# Mutating a minibinder against a lactoylglutathione lyase family enzyme

The starting design is an 83-residue helical minibinder that lays helices 1 and 4 against the strands and neighbouring loops of its target, a catechol 2,3-dioxygenase-like lactoylglutathione lyase family enzyme from Actinomycetota.

Target: MQISNVLAGVAVSDLPRARRWYESLFGRGVDAEPMAGLVEWHTPGGVVQLVSDPERAGGSLVTLQVPDARQALTELAERDGPTVDLDDTTSDKVLFARVTDPDGNAITVVQVREGVRLSP

Starting binder: NDSDDEEAQFVIRLATIASYYLNLMEKAKSEKKIKKLIKSLLSAVGIDSEELVEALYKIYKEVEPSKAYNAFIKAILDFARSN

Structure prediction before any mutation:
């Protein structure tokens, strides 16, 4: 199987509310709305989709690798998002934080430290 | 650098897997089910240790909920480095 892209679906119970929350997380508006009940952010690493699916809401798990986790979490708090503790002491390779959306979906934010290489 | 790649990948996977199992443990209401979930978490990262299951259960019971995630990852990583 040759895979050219990955789209990660996050199930939410209230798409307007979730859209506002994820706009605070990403610091920008959505990149696309391909259909009613589905919005997207397009990143170099793939697509994050919010899908209106109340039955699955809160059951999604996504890990976001970012270049600067401290800045991302600080800006999230400044945009009235949650205040989240960043772990920068447990690993000399990776910084990490767990961010929970309004439905209980777990968004893990990670930063690979300078000089550390993740190769396939 | 290859050693660095392997540990960094392990920590990222552990961060995701621990988040998954802590979500499940938040819904569990019994010690038995919570310990079963802890065993499943440890198995997913290649660890078979009843001692660590008991230590993580104690952390889960005693540590503030907002700190449990980091405490789990620290305890598991410390165990993996020592064993």
């Amino acid at each position: 199987m040759q895979i050219s892209n990955v789209l990660a679906g996050v199930a939410v119970s209230d798409l307007p509310r979730a859209r506002r929350w994820y706009e605070s997380l990403f610091g920008r508006g959505v990149d696309a709305e391909p259909m009613a009940g589905l919005v997207e952010w397009h990143t170099p690493g793939g697509v994050v989709q919010l899908v209106s699916d109340p039955e699955r809401a809160g059951g999604s798990l996504v890990t976001l690798q970012v270049p600067d986790a401290r800045q991302a979490l600080t800006e999230l708090a400044e945009r009235d998002g949650p205040t989240v503790d960043l772990d920068d002491t447990t690993s000399d390779k990776v910084l990490f934080a767990r961010v929970t959306d309004p439905d209980g979906n777990a968004i893990t934010v990670v930063q690979v430290r300078e000089g550390v290489r993740l190769s396939p | 650098n290859d050693s660095d790649d392997e540990e960094a990948q392990f920590v990222i996977r552990l961060a995701t897997i621990a988040s998954y199992y802590l979500n499940l443990m938040e819904k569990a209401k019994s010690e038995k089910k919570i310990k079963k979930l802890i065993k499943s978490l440890l198995s997913a990262v290649g660890i078979d240790s009843e001692e660590l299951v008991e230590a993580l259960y104690k952390i889960y019971k005693e540590v503030e909920p907002s700190k449990a995630y980091n405490a789990f990852i620290k305890a598991i990583l410390d165990f993996a480095r020592s064993n």

The binder's Val11, Ala15, Tyr69 and Ile73 gather around target Phe96, while its Ser19, Asn23 and Glu26 make polar contacts with target Arg98. All structures and binding effects here are computed, not measured. Each step mutates the incumbent, meaning the best design so far.

## Step 1: A8F

Binder Ala8, on helix 1, rests against target Lys93. As a result of A8F, predicted affinity drops sharply. No reliable pose emerges, so it is only an inference that the ring is too bulky for this spot. Ala8 stays.

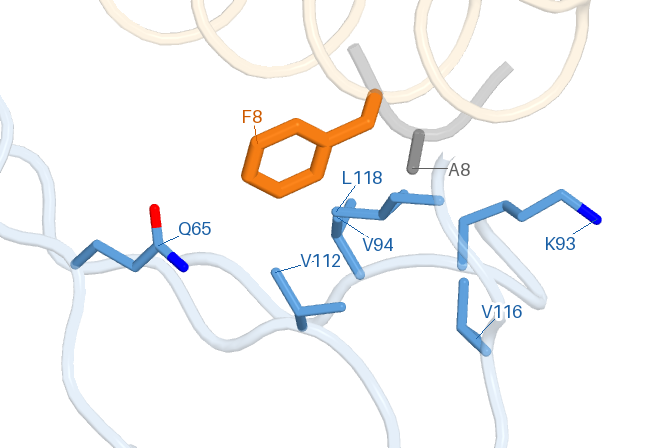
A8F near target Lys93, Val94 and Leu118, with the old side chain gray, the new one orange and target residues blue. In every panel, a dashed line is a polar contact in that particular model; some don't hold up in repeat predictions, and the text doesn't count them.

## Step 2: Q9R

Binder Gln9, on helix 1, only grazes target Leu118 and Ser119. The binder carrying Q9R is predicted to outperform the incumbent by a wide margin, and replaces it. Arg9 lies against Leu118 and hydrogen-bonds to the Ser119 backbone, while binder Ala8 gains contact with Leu118 and Ile12 loses it. Arginine's long stem and donor-rich tip probably secure this target loop together.

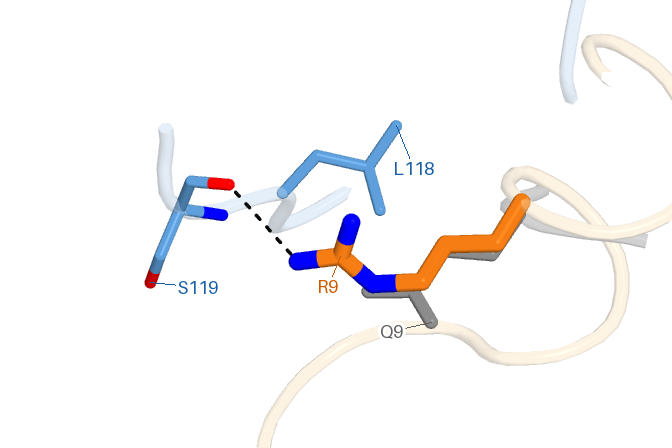
Q9R beside target Leu118 and Ser119.

## Step 3: R9M and Y20E

Binder Arg9 holds target Leu118 and Ser119, and Tyr20, farther along helix 1, covers target Leu61. Binding-wise, the R9M/Y20E variant is predicted to be severely impaired, and is dropped. Met9 keeps the Leu118 contact without the hydrogen bond, Glu20 hardly reaches Leu61, and binder Glu26 loses its salt bridge to target Arg98. Either mutation could be responsible.

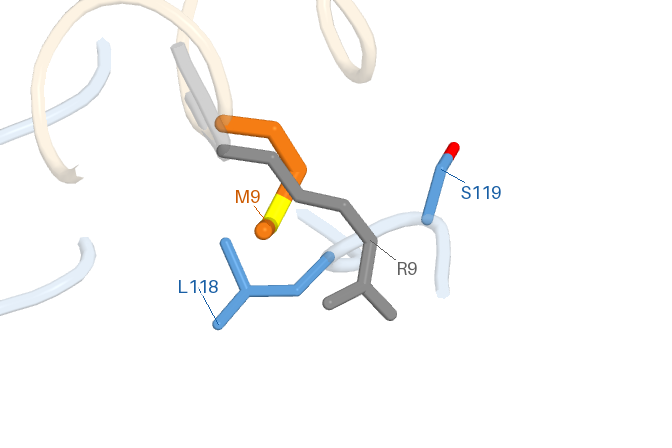
R9M beside target Leu118 and Ser119.

## Step 4: A8G

Binder Ala8 now touches target Lys93 and Leu118. With A8G, computed affinity falls steeply, so alanine remains. Gly8 makes little contact with either residue. Removing the methyl group probably costs both packing and helix stability, and together with A8F this suggests a snug, alanine-sized space.

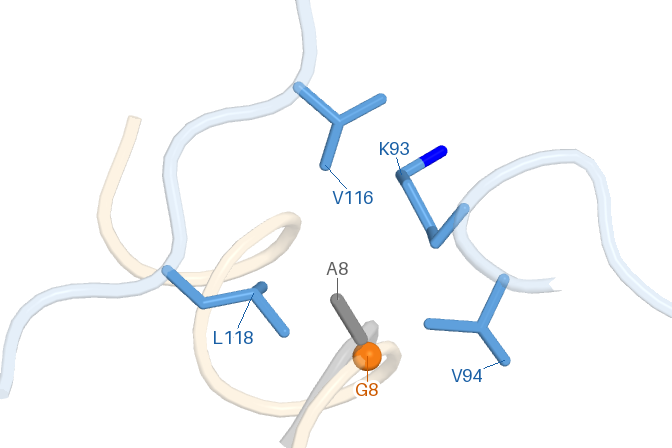
A8G among target Lys93, Val94, Val116 and Leu118.

## Step 5: Y69E and R81M

On binder helix 4, Tyr69 lies against target Phe96 and Arg98, while Arg81 brushes target Thr90. The Y69E/R81M binder is expected to bind far more weakly than the incumbent, and is discarded. It has no dependable pose. Putting a charge in place of the ring beside Phe96 is the likelier culprit, though the mutations are not tested separately.

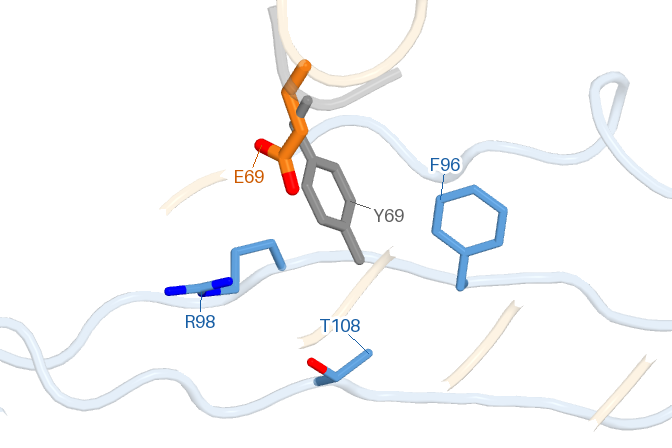
Y69E near target Phe96, Arg98 and Thr108.

## Step 6: T16V

Binder Thr16, midway along helix 1, touches target Leu61 and hydrogen-bonds to target Thr63. In modelled binding, the T16V variant is impaired, so threonine stays. Valine is similar in size but has no hydroxyl, and only skims target Thr63 and Thr108. Binder Ala15 and Asn23 also lose contacts, suggesting that the hydrogen bond helps seat the helix.

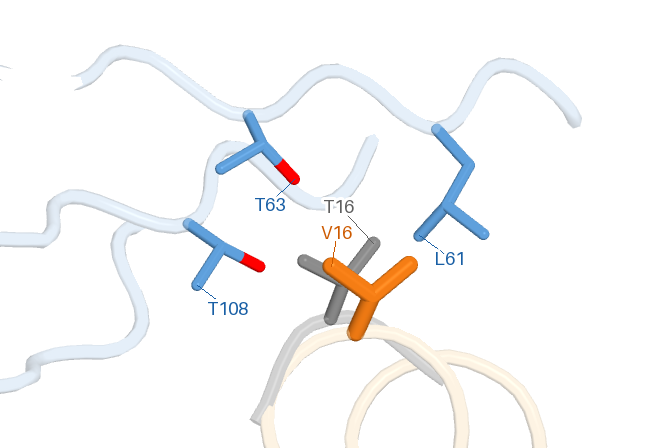
T16V with target Leu61, Thr63 and Thr108.

## Step 7: R13K and I73V

Binder Arg13, on helix 1, has no lasting target contact, while Ile73, on helix 4, meets target Phe96. As a result of R13K and I73V, predicted affinity increases, and both are carried forward. Lys13 still has no steady partner and Val73 still meets Phe96, so the contacts leave the gain unexplained.

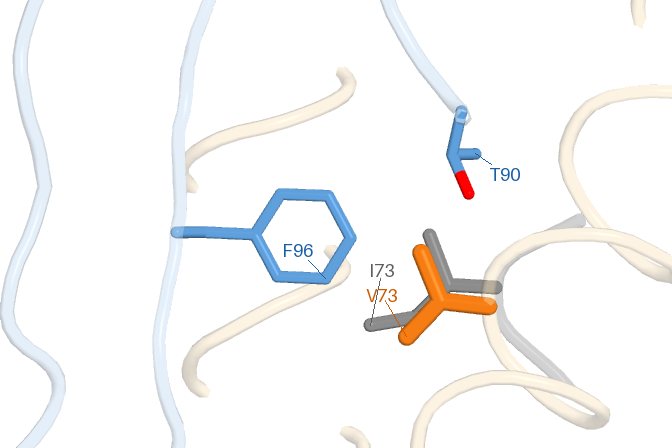
I73V near target Thr90 and Phe96.

## Step 8: S19E and V73Q

Binder Ser19, on helix 1, hydrogen-bonds to target Arg98, and binder Val73 touches target Phe96. Carrying S19E and V73Q, the binder falls far behind the incumbent in predicted binding, and neither is kept. No trustworthy pose results. Glutamate may be too large despite the nearby positive charge, or glutamine too polar for the Phe96 patch.

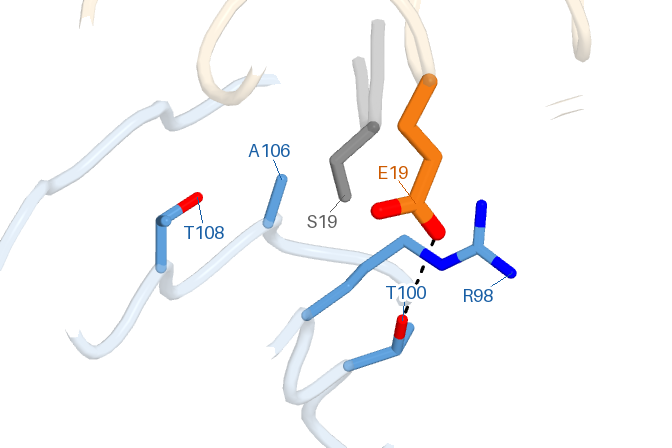
S19E near target Arg98, Thr100, Ala106 and Thr108.

## Step 9: S19A and N70S

Binder Ser19 both touches and hydrogen-bonds to target Arg98, while Asn70, on helix 4, rests on target Asp87. Binding-wise, the S19A/N70S variant is predicted to be improved, and becomes the incumbent. Ala19 still touches Arg98, and Ser70 hydrogen-bonds to Asp87. Binder Asn23 gains a hydrogen bond to target Thr100, and binder Tyr69 reaches target Ala97. Smaller side chains may let the helices settle better, but neither mutation can claim the credit alone.

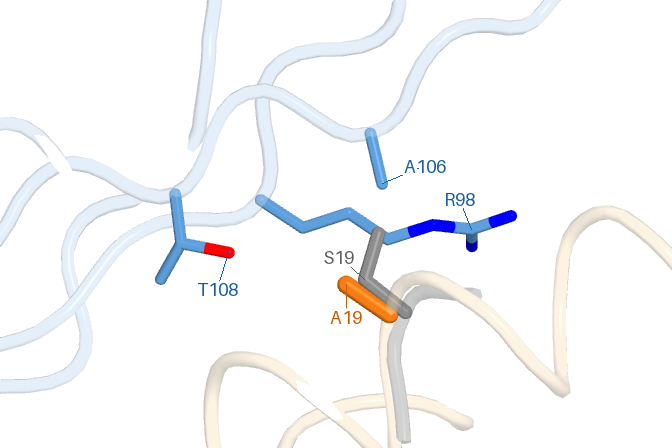
S19A near target Arg98, Ala106 and Thr108.

## Step 10: L77T

Binder Leu77, on helix 4, scarcely meets target Thr90. With L77T, predicted affinity decreases greatly, so leucine is retained. Thr77 actually makes fuller contact with Thr90, while binder Asp4 shifts from target Leu118 and Ser119 to Lys93. The local contact doesn't explain the loss; a polar, beta-branched residue may weaken the helix or its packing within the binder.

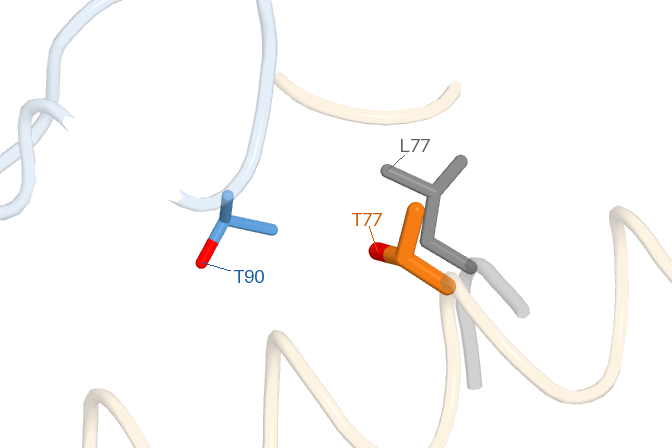
L77T beside target Thr90.

## Step 11: Y20M and L22F

On binder helix 1, Tyr20 covers target Leu61 and Leu22 grazes target Arg98. The binder with Y20M and L22F is computed to bind less well than the incumbent, which stands. Met20 keeps the Leu61 contact and Phe22 leans on Arg98, while binder Asp4 again moves to target Lys93. Losing the tyrosine may outweigh the added contact, although Phe22 could itself be unfavorable.

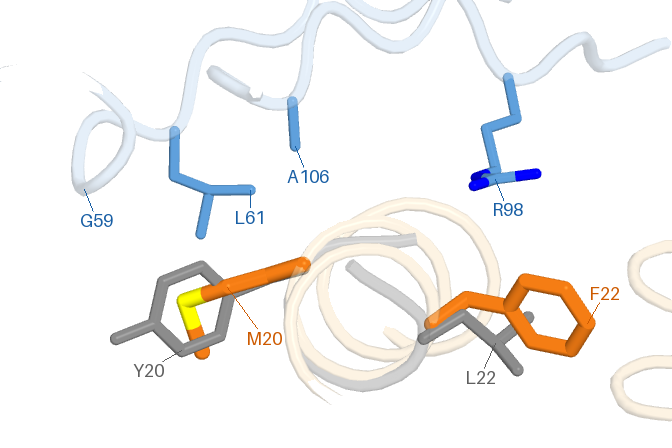
Y20M and L22F with target Gly59, Leu61, Arg98 and Ala106.

## Step 12: E26R and K74E

Binder Glu26, on helix 1, forms a salt bridge with target Arg98, and Lys74, on helix 4, touches target Thr90. In predicted binding, the E26R/K74E variant is impaired, and is set aside. Glu74 still meets Thr90, but Arg26 merely brushes target Thr100. Trading the salt bridge for a like charge near Arg98 is a plausible cause, though K74E may contribute.

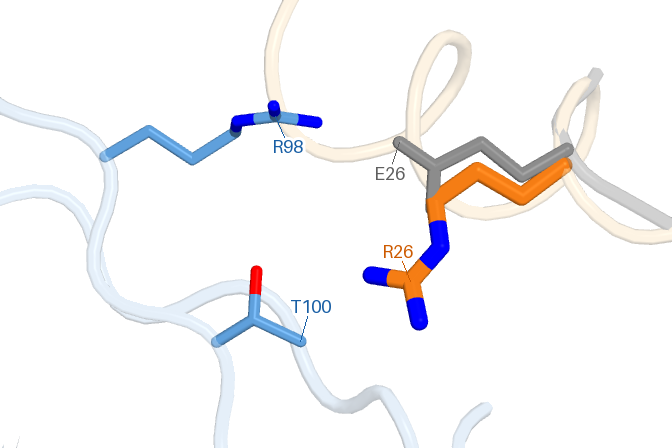
E26R near target Arg98 and Thr100.

## Step 13: R9F

Binder Arg9 lies along target Leu118 and bonds to the Ser119 backbone. As a result of R9F, modelled affinity decreases, so arginine stays. Phe9 retains the Leu118 contact but cannot donate the hydrogen bond, and binder Asp4 loses contacts with the same loop. As with methionine, hydrophobic packing alone appears insufficient.

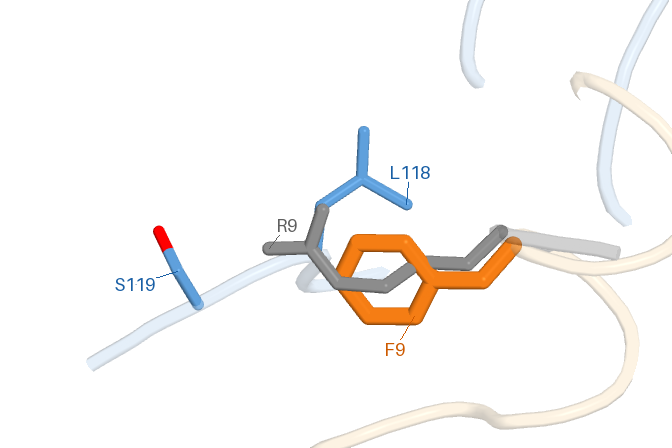
R9F beside target Leu118 and Ser119.

## Step 14: Y20L

Binder Tyr20 sits against target Leu61. The Y20L binder is predicted to underperform the incumbent, and is not kept. Leu20 also touches Leu61, so the contacts offer no clear explanation. Since the glutamate and methionine variants also lose, tyrosine's broad ring may simply cover this surface better.

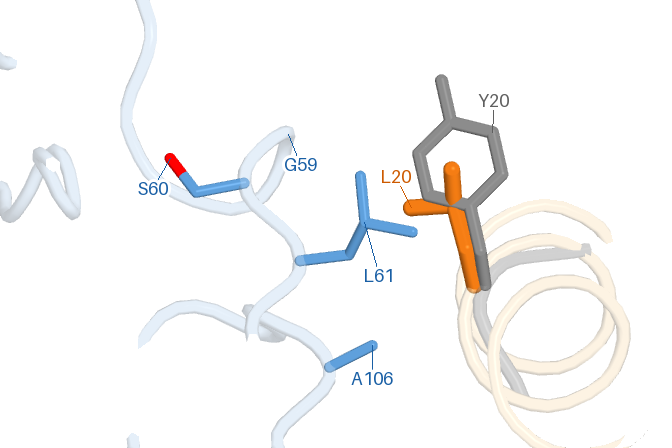
Y20L near target Gly59, Ser60, Leu61 and Ala106.

## Step 15: E26L

Binder Glu26 pairs with target Arg98. Binding-wise, the E26L variant is expected to be impaired, so glutamate remains. Leu26 hardly reaches Arg98, and although binder Leu22 now touches that residue, binder Asp5 loses its bonds to target Lys93 and Arg117. This single mutation supports the inference that the salt bridge matters.

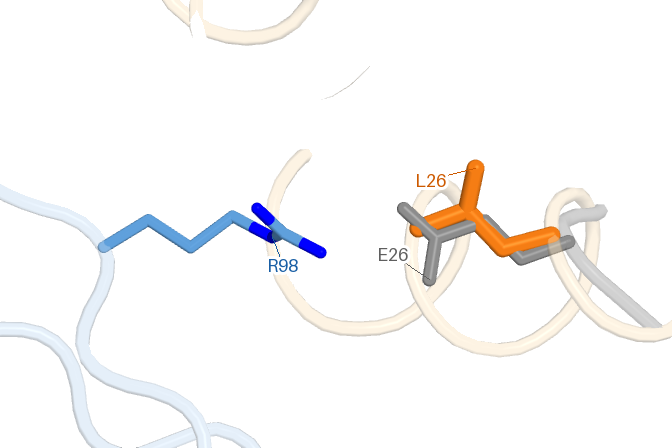
E26L beside target Arg98.

## Step 16: A8Y and A19E

Binder Ala8 nestles against target Lys93 and Leu118, and binder Ala19 against target Arg98. With A8Y and A19E, predicted affinity plunges, and both alanines stay. The variant cannot be placed reliably. Crowding at either site would fit the earlier variants containing A8F and S19E.

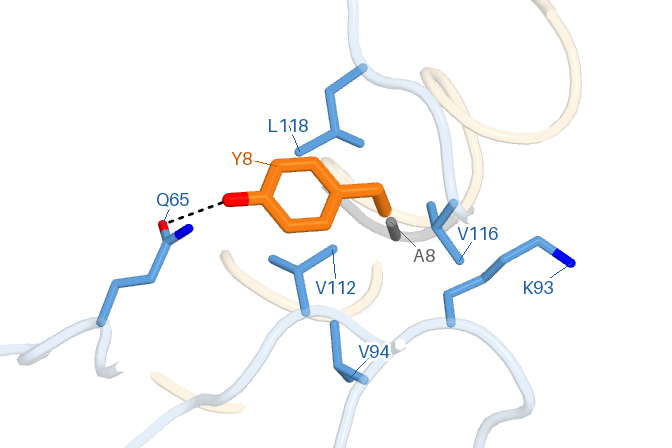
A8Y among target Lys93, Val94, Val116 and Leu118.

## Step 17: D4E and E7L

Binder Asp4, in the N-terminal loop, touches target Leu118 and hydrogen-bonds to target Ser119. Glu7, on helix 1, sits near the like-charged target Asp92. The binder carrying D4E and E7L trails the incumbent in computed binding, and is dropped. Both new side chains rest on target Lys93, which loses its salt bridge to binder Asp5. Any relief of repulsion seems outweighed by the lost loop contacts.

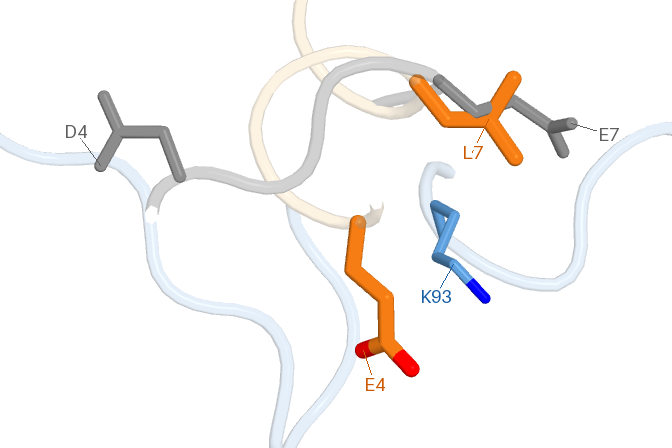
D4E and E7L near target Lys93, with the old binder laid onto the new pose.

## The final design: Q9R, R13K, S19A, N70S and I73V

The overall best design comes from step 9. It has a confidently modelled interface and is predicted to bind far better than the start.

Final binder: NDSDDEEARFVIKLATIAAYYLNLMEKAKSEKKIKKLIKSLLSAVGIDSEELVEALYKIYKEVEPSKAYSAFVKAILDFARSN

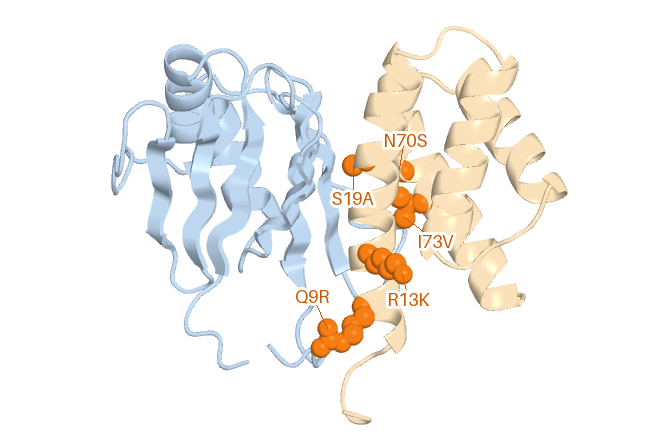
The final complex, with the target pale blue, the binder pale orange and side chains that differ from the start as orange spheres.

## What this target wants from a binder

Along binder helix 1, the predictions favor alanine at 8, an arginine at 9 that combines packing on target Leu118 with a backbone hydrogen bond, a threonine at 16 for target Thr63, tyrosine at 20 over target Leu61, and an acid at 26 facing target Arg98. Single mutations support each of these, as well as leucine over threonine at 77 on helix 4.

Paired mutations point less firmly to a small residue at binder position 19, aspartate at 4, serine at 70, and tyrosine at 69 with a nonpolar residue at 73. Those last two join binder Val11 and Ala15 in a hydrophobic cluster around target Phe96.

The predictions argue against rings or glycine at 8, and against replacing the polar groups at 9, 16 and 26 with purely hydrophobic ones. More tentatively, they disfavor glutamate at 19 and charged or strongly polar replacements around target Phe96.